# Reading a nanobody interface on a Pseudomonas DUF1508 protein

The nanobody covers a patch of a DUF1508 domain-containing protein from Pseudomonas: a loop bearing a tryptophan, a neighbouring strand, and a helix with two arginines. All structures and binding effects here are computed, not measured in a laboratory.

Target: MSATSRECVVKFDGAGFFTNTVKGKRASCTWSDQIAAQRLADRLFGEGQGVIAKLPAQPGDKANYIESRWSLSGGRDV

Starting nanobody: QVQLVESGGGLVQAGGSLRLSCAASGYTSGIETMGWFRQAPGKEREGVAAMDLKYDTALYADSVKGRFTISRDKGKNTVYLQMDSLKPEDTATYYCAADVERGEDGHLTQWGQGTQVTVSS

The two are predicted to dock like this:
Amino acid sequence: MSATSRECVVKFDGAGFFTNTVKGKRASCTWSDQIAAQRLADRLFGEGQGVIAKLPAQPGDKANYIESRWSLSGGRDV
Amino acid sequence: QVQLVESGGGLVQAGGSLRLSCAASGYTSGIETMGWFRQAPGKEREGVAAMDLKYDTALYADSVKGRFTISRDKGKNTVYLQMDSLKPEDTATYYCAADVERGEDGHLTQWGQGTQVTVSS
């Protein structure tokens, strides 16, 4: 079990939302950057265990097709 | 391969209701998200509603919240869009879509052929 938080970006490619690869995993969703990020968090930390939080946009994100940035961590429920 | 079959479109008066259906067949165990897009002539296609099939979590475009409801049959690969309080602005071709998993590479989106919804004043 890892308590380590990780980060991802979610890009829009004109047809859907896709995360970058984090620890060999990635995720996507046609409708929602948040669902893509949540799916990646669950793939990293276990089904139903991923916790996401939205991070601030960075300069240049729009030019690089980055829709949003997310922190990803595990251990959501106590 | 996933195939999607839409039904339930038609002509309805403003204030009326329609229920769209989308039945999936083929590699249905790989479907992660199902939902609806719409496109009116001269406009960009927009997402309307979607359901994460693992957690039954629904999301909606702001323009349809409170009027449209996405649902599914438990244990089946059919989703429904209940459209109430319809407005002329809802007139569009409605497309069912499904995100089909591709292992570690995200998804492949499958699209239906579309069904016309026309709301007359």

Residues are numbered sequentially along each chain, without an antibody numbering scheme. Each design mutates the nanobody and is compared with the reference, the best design so far.

## Around the target's tryptophan and helix

Is binding lost with A to G at position 50 and L to E at position 59, both in CDR2?

Result: Yes, predicted binding declines steeply. In the reference, A50 rests against target W31, and L59 against target S32 and I35. Trimming one and charging the other may spoil this nonpolar contact, but the design has no reliable pose to show it.

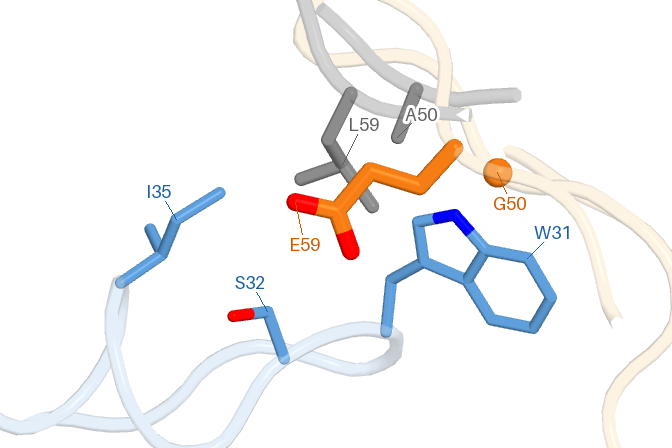
A50G and L59E near target W31, S32 and I35, with old side chains gray, new ones orange and target residues blue. Only one of the repeated predictions is pictured each time, with dashes for its possible hydrogen bonds; the description keeps to bonds found in a majority of the models.

Which direction does binding move with D to E at position 99, in CDR3?

Result: Sharply downward, by prediction. D99 fits against target C29, T30 and W31, hydrogen bonding to both the side chain and backbone of T30. Glutamate keeps the charge but yields no trustworthy pose, suggesting that its extra carbon overshoots these partners.

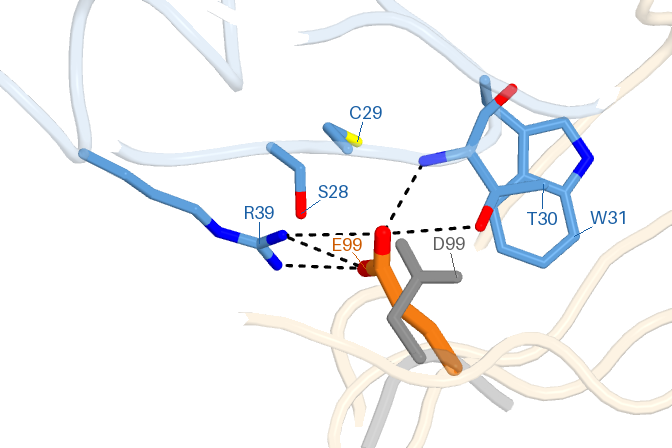
D99E beside target S28, C29, T30, W31 and R39.

Is T to W at position 33, in CDR1, a gain, a loss or neutral?

Result: A predicted loss. The small threonine touches target W31 and hydrogen bonds to target R39. A rigid double ring may be too bulky between them, though its placement is uncertain.

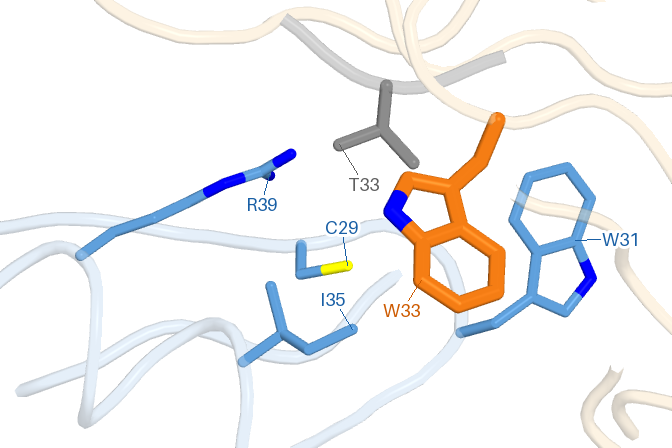
T33W with target C29, W31, I35 and R39.

Is D to N at position 52, in CDR2, affinity-enhancing, affinity-reducing or neutral?

Result: Affinity-reducing, as modelled. D52 forms a salt bridge with target R39. Asparagine is similar in shape but uncharged, and no dependable pose emerges, so the negative charge probably matters here.

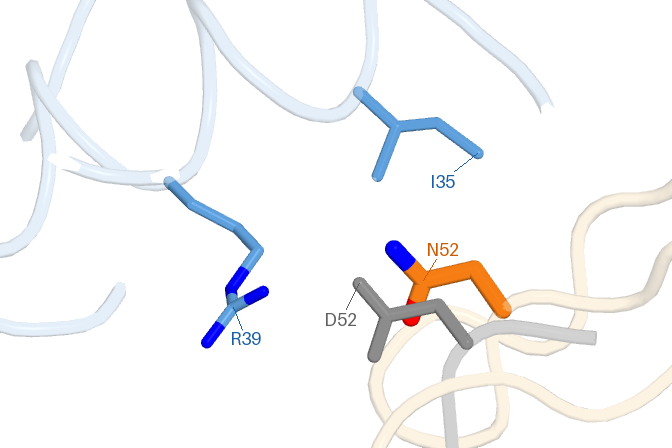
D52N near target I35 and R39.

Can E to D at position 32 with G to L at position 35, both in CDR1, be regarded as beneficial?

Result: No, the pair is predicted to be highly detrimental. Binder E32 lies along target R39 and pairs with target R43, while binder G35 only grazes target W31. The shorter acid may fall short, or leucine may crowd the tryptophan; without a credible pose, the cause stays open.

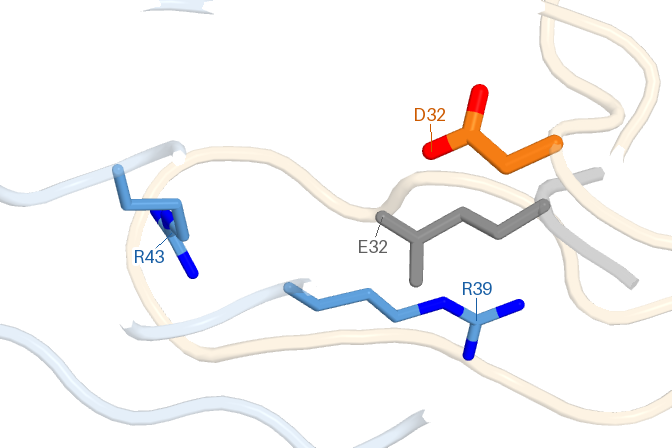
E32D beside target R39 and R43.

Would ordering T to M at position 33 with Y to R at position 55 give you a better binder?

Result: No, an equivalent one is expected. Flexible M33 keeps the contact with target W31 and reaches target I35, giving up threonine's hydrogen bond. In CDR2, R55 finds no lasting partner, whereas tyrosine bonded to target D42 and G48. Binder E32 and D52 lose their salt bridges, but D99 gains one with target R39 and H107 settles against that arginine, which may compensate.

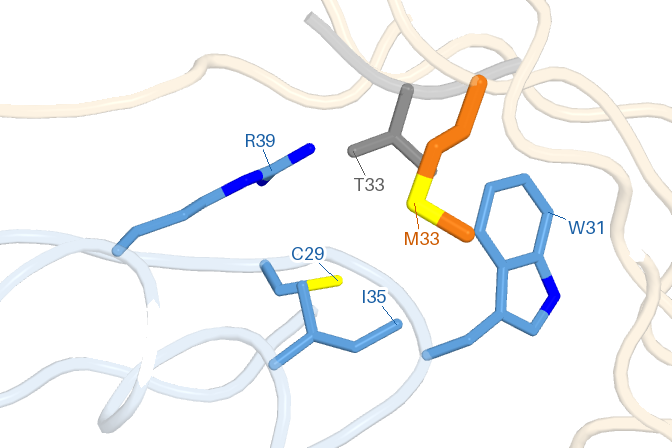
T33M among target C29, W31, I35 and R39.

## CDR3 and the target's loop and arginines

Is binding lost with A to M at position 97 and H to N at position 107, both in CDR3?

Result: Yes, computed binding falls a long way, leaving no convincing pose. Binder A97 sits against target W31, while H107 touches target F18, S28 and C29 and hydrogen bonds to S28 and T30. Methionine may crowd the tryptophan, but the two mutations cannot be separated.

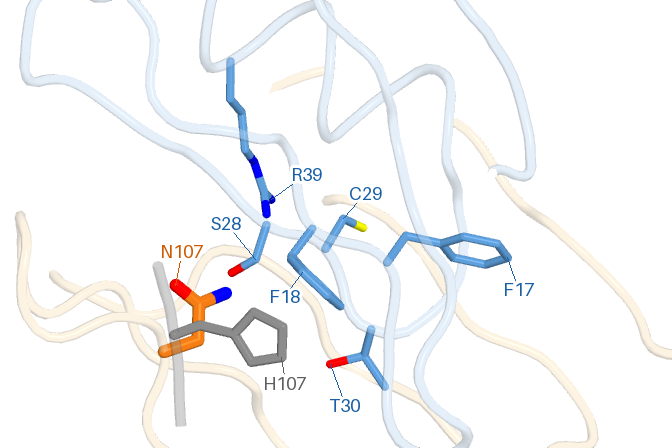
H107N with target F17, F18, S28, C29, T30 and R39.

Which direction does binding move with D to G at position 105 and G to F at position 106?

Result: Upward, by prediction. Both old CDR3 residues only brush the target near R26. Now G105 makes a backbone hydrogen bond to target S28, F106 lies against target R26, and binder A49 adds a backbone bond to target W31. Glycine's flexibility and the ring's broad face may both help. This design becomes the reference.

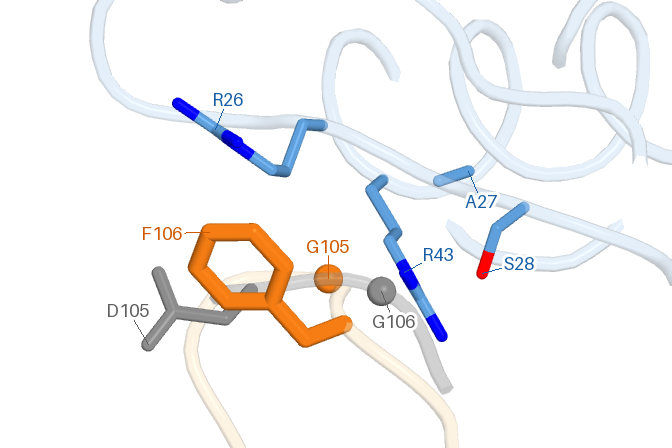
D105G and G106F near target R26, A27, S28 and R43.

Is E to L at position 32 with E to D at position 104 a gain, a loss or neutral?

Result: A large predicted gain. L32 trades the salt bridge with target R43 for packing and a backbone hydrogen bond at target R39. In CDR3, E104 hardly reached target R26, but D104 forms a salt bridge and a backbone bond with it. The bond from binder G105 shifts from target S28 to R43, and binder R102 comes near the like-charged R26. A better fit to the arginines plausibly explains the gain, and both mutations enter the reference.

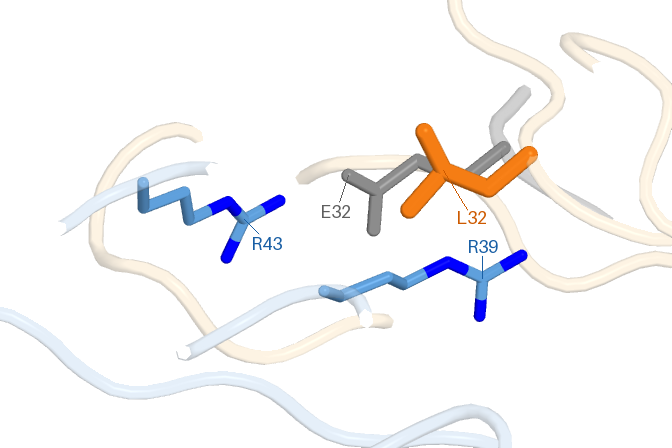
E32L beside target R39 and R43.

Is L to Q at position 32 with Y to S at position 55 affinity-enhancing, affinity-reducing or neutral?

Result: Neutral, as modelled. Q32 keeps the backbone bond to target R39 and replaces packing with hydrogen bonds to R39 and R43. The short S55 loses tyrosine's hold on target D42 and G48. These effects may cancel, or both may be small. The reference stays.

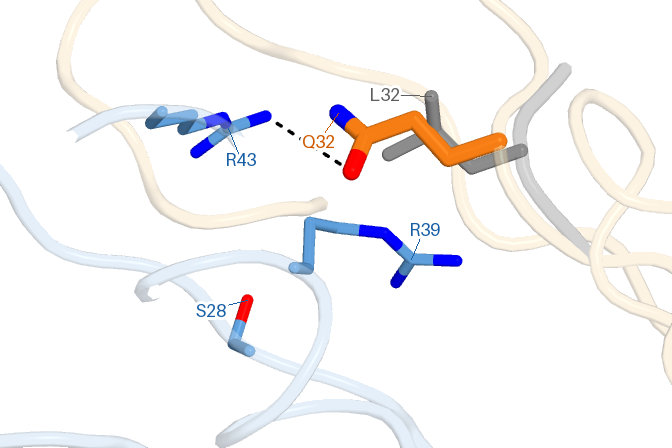
L32Q with target S28, R39 and R43.

## Along the target's loop, from R26 to W31

Can G to M at position 35 with F to I at position 106 be regarded as beneficial?

Result: No, the predicted effect is strongly detrimental. M35 presses on target T30 and W31, while binder T33, W36 and A97 lose their contacts with W31, as though methionine wedges them away. I106 keeps phenylalanine's contacts with target F18, R26 and A27 but misses S28. Either mutation could contribute.

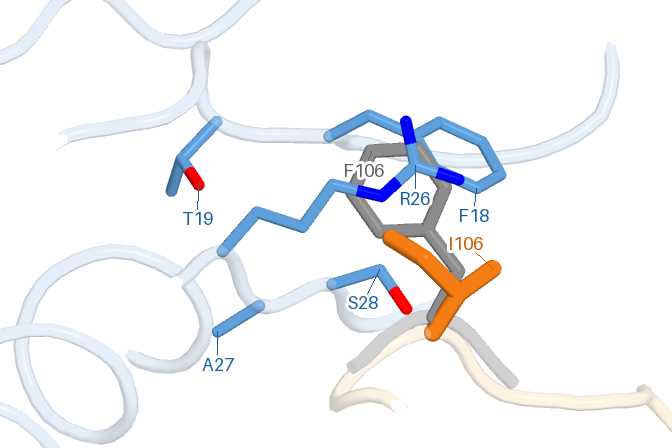
F106I near target F18, T19, R26, A27 and S28.

Would ordering F to E at position 106 give you a better binder?

Result: No, a much worse one is expected. Glutamate still touches target F18 and R26 but loses A27 and S28, and forms no salt bridge with the arginine. The site seems to favor broad nonpolar cover over charge.

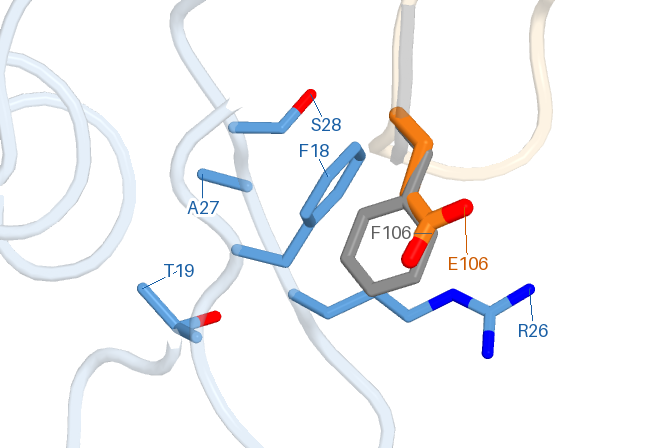
F106E beside target F18, T19, R26, A27 and S28.

Is binding lost with T to L at position 109, in CDR3?

Result: No, predicted binding is preserved. Leucine keeps the packing against target T30 without threonine's hydrogen bond. Binder W36 loses its backbone bond to target W31, while D52 gains contact with target I35. The hydroxyl appears dispensable, but with no gain the reference keeps it.

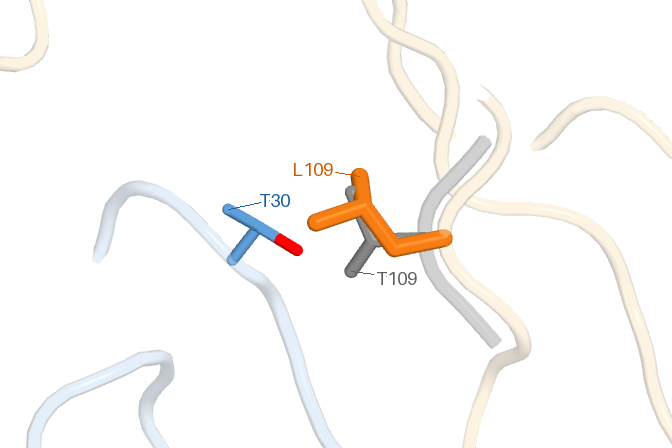
T109L next to target T30.

Which direction does binding move with T to E at position 33 and G to A at position 35?

Result: Far downward in the prediction, with no reliable pose. Glutamate replaces the threonine bridging target W31 and R39, putting charge beside the ring, and alanine adds a methyl group where glycine skimmed W31. Either could be responsible.

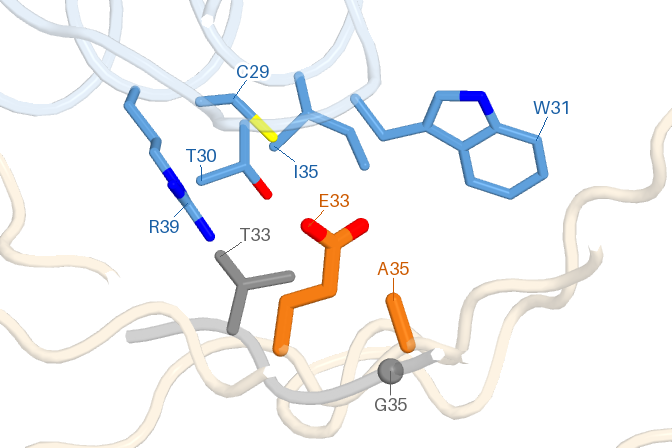
T33E and G35A near target C29, T30, W31, I35 and R39.

Is F to L at position 106 a gain, a loss or neutral?

Result: A predicted loss. Leucine retains target R26 and A27 but misses F18 and S28, and binder D104 loses both its bonds to R26. Nonpolar character alone seems insufficient; the ring may also steady the neighbouring salt bridge.

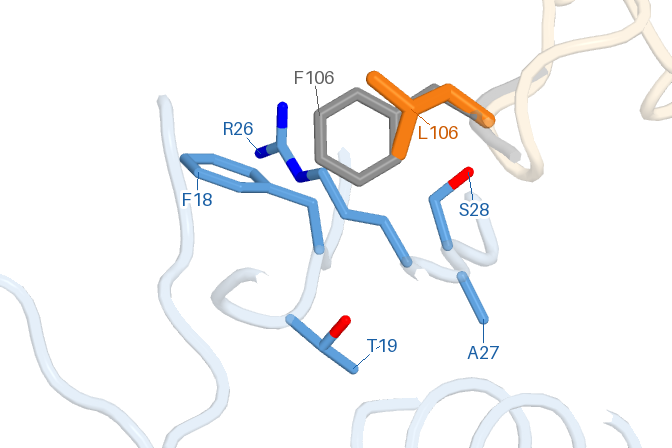
F106L with target F18, T19, R26, A27 and S28.

Is H to V at position 107 affinity-enhancing, affinity-reducing or neutral?

Result: Affinity-enhancing, as modelled. Valine keeps the backbone bond and packing at target S28, while shedding histidine's side-chain hydrogen bonds and its contacts with target F18, C29 and T30. The contacts do not explain the gain, though a β-branched residue might favor the backbone shape needed here. This design becomes the reference.

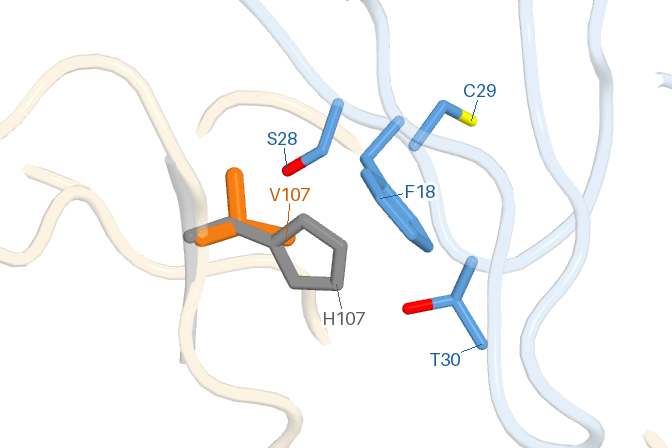
H107V near target F18, S28, C29 and T30.

## What this target wants

The best design carries E32L, E104D, D105G, G106F and H107V. It has a confidently modelled interface and is predicted to bind far better than the starting nanobody.

Final nanobody: QVQLVESGGGLVQAGGSLRLSCAASGYTSGILTMGWFRQAPGKEREGVAAMDLKYDTALYADSVKGRFTISRDKGKNTVYLQMDSLKPEDTATYYCAADVERGDGFVLTQWGQGTQVTVSS

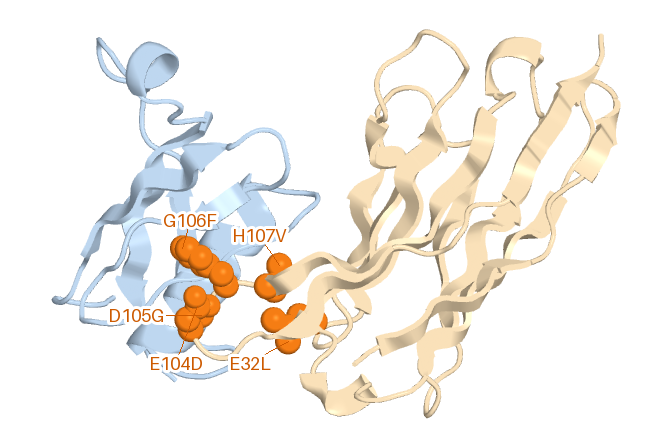
The whole final complex, with the target pale blue, the binder pale orange and side chains that differ from the start as orange spheres.

Around target W31, the predictions favor keeping the binder's small T33, G35, A50 and A97, with F37 and L59 as nonpolar neighbours. Avoid tryptophan at position 33. Every design that enlarges position 35 fares far worse, although each carries a second mutation.

They favor aspartates at binder position 52 facing target R39, at 99 facing T30 and R39, and at 104 facing R26, the last introduced together with L32. Avoid neutralizing D52 or lengthening D99.

Along target R26 to S28, they favor G105, an aromatic F106 that also reaches target F18, and a compact V107 bonded through its backbone. Avoid leucine or glutamate at 106. Position 109 accepts leucine, and positions 32 and 55 appear adaptable, though only in paired mutations.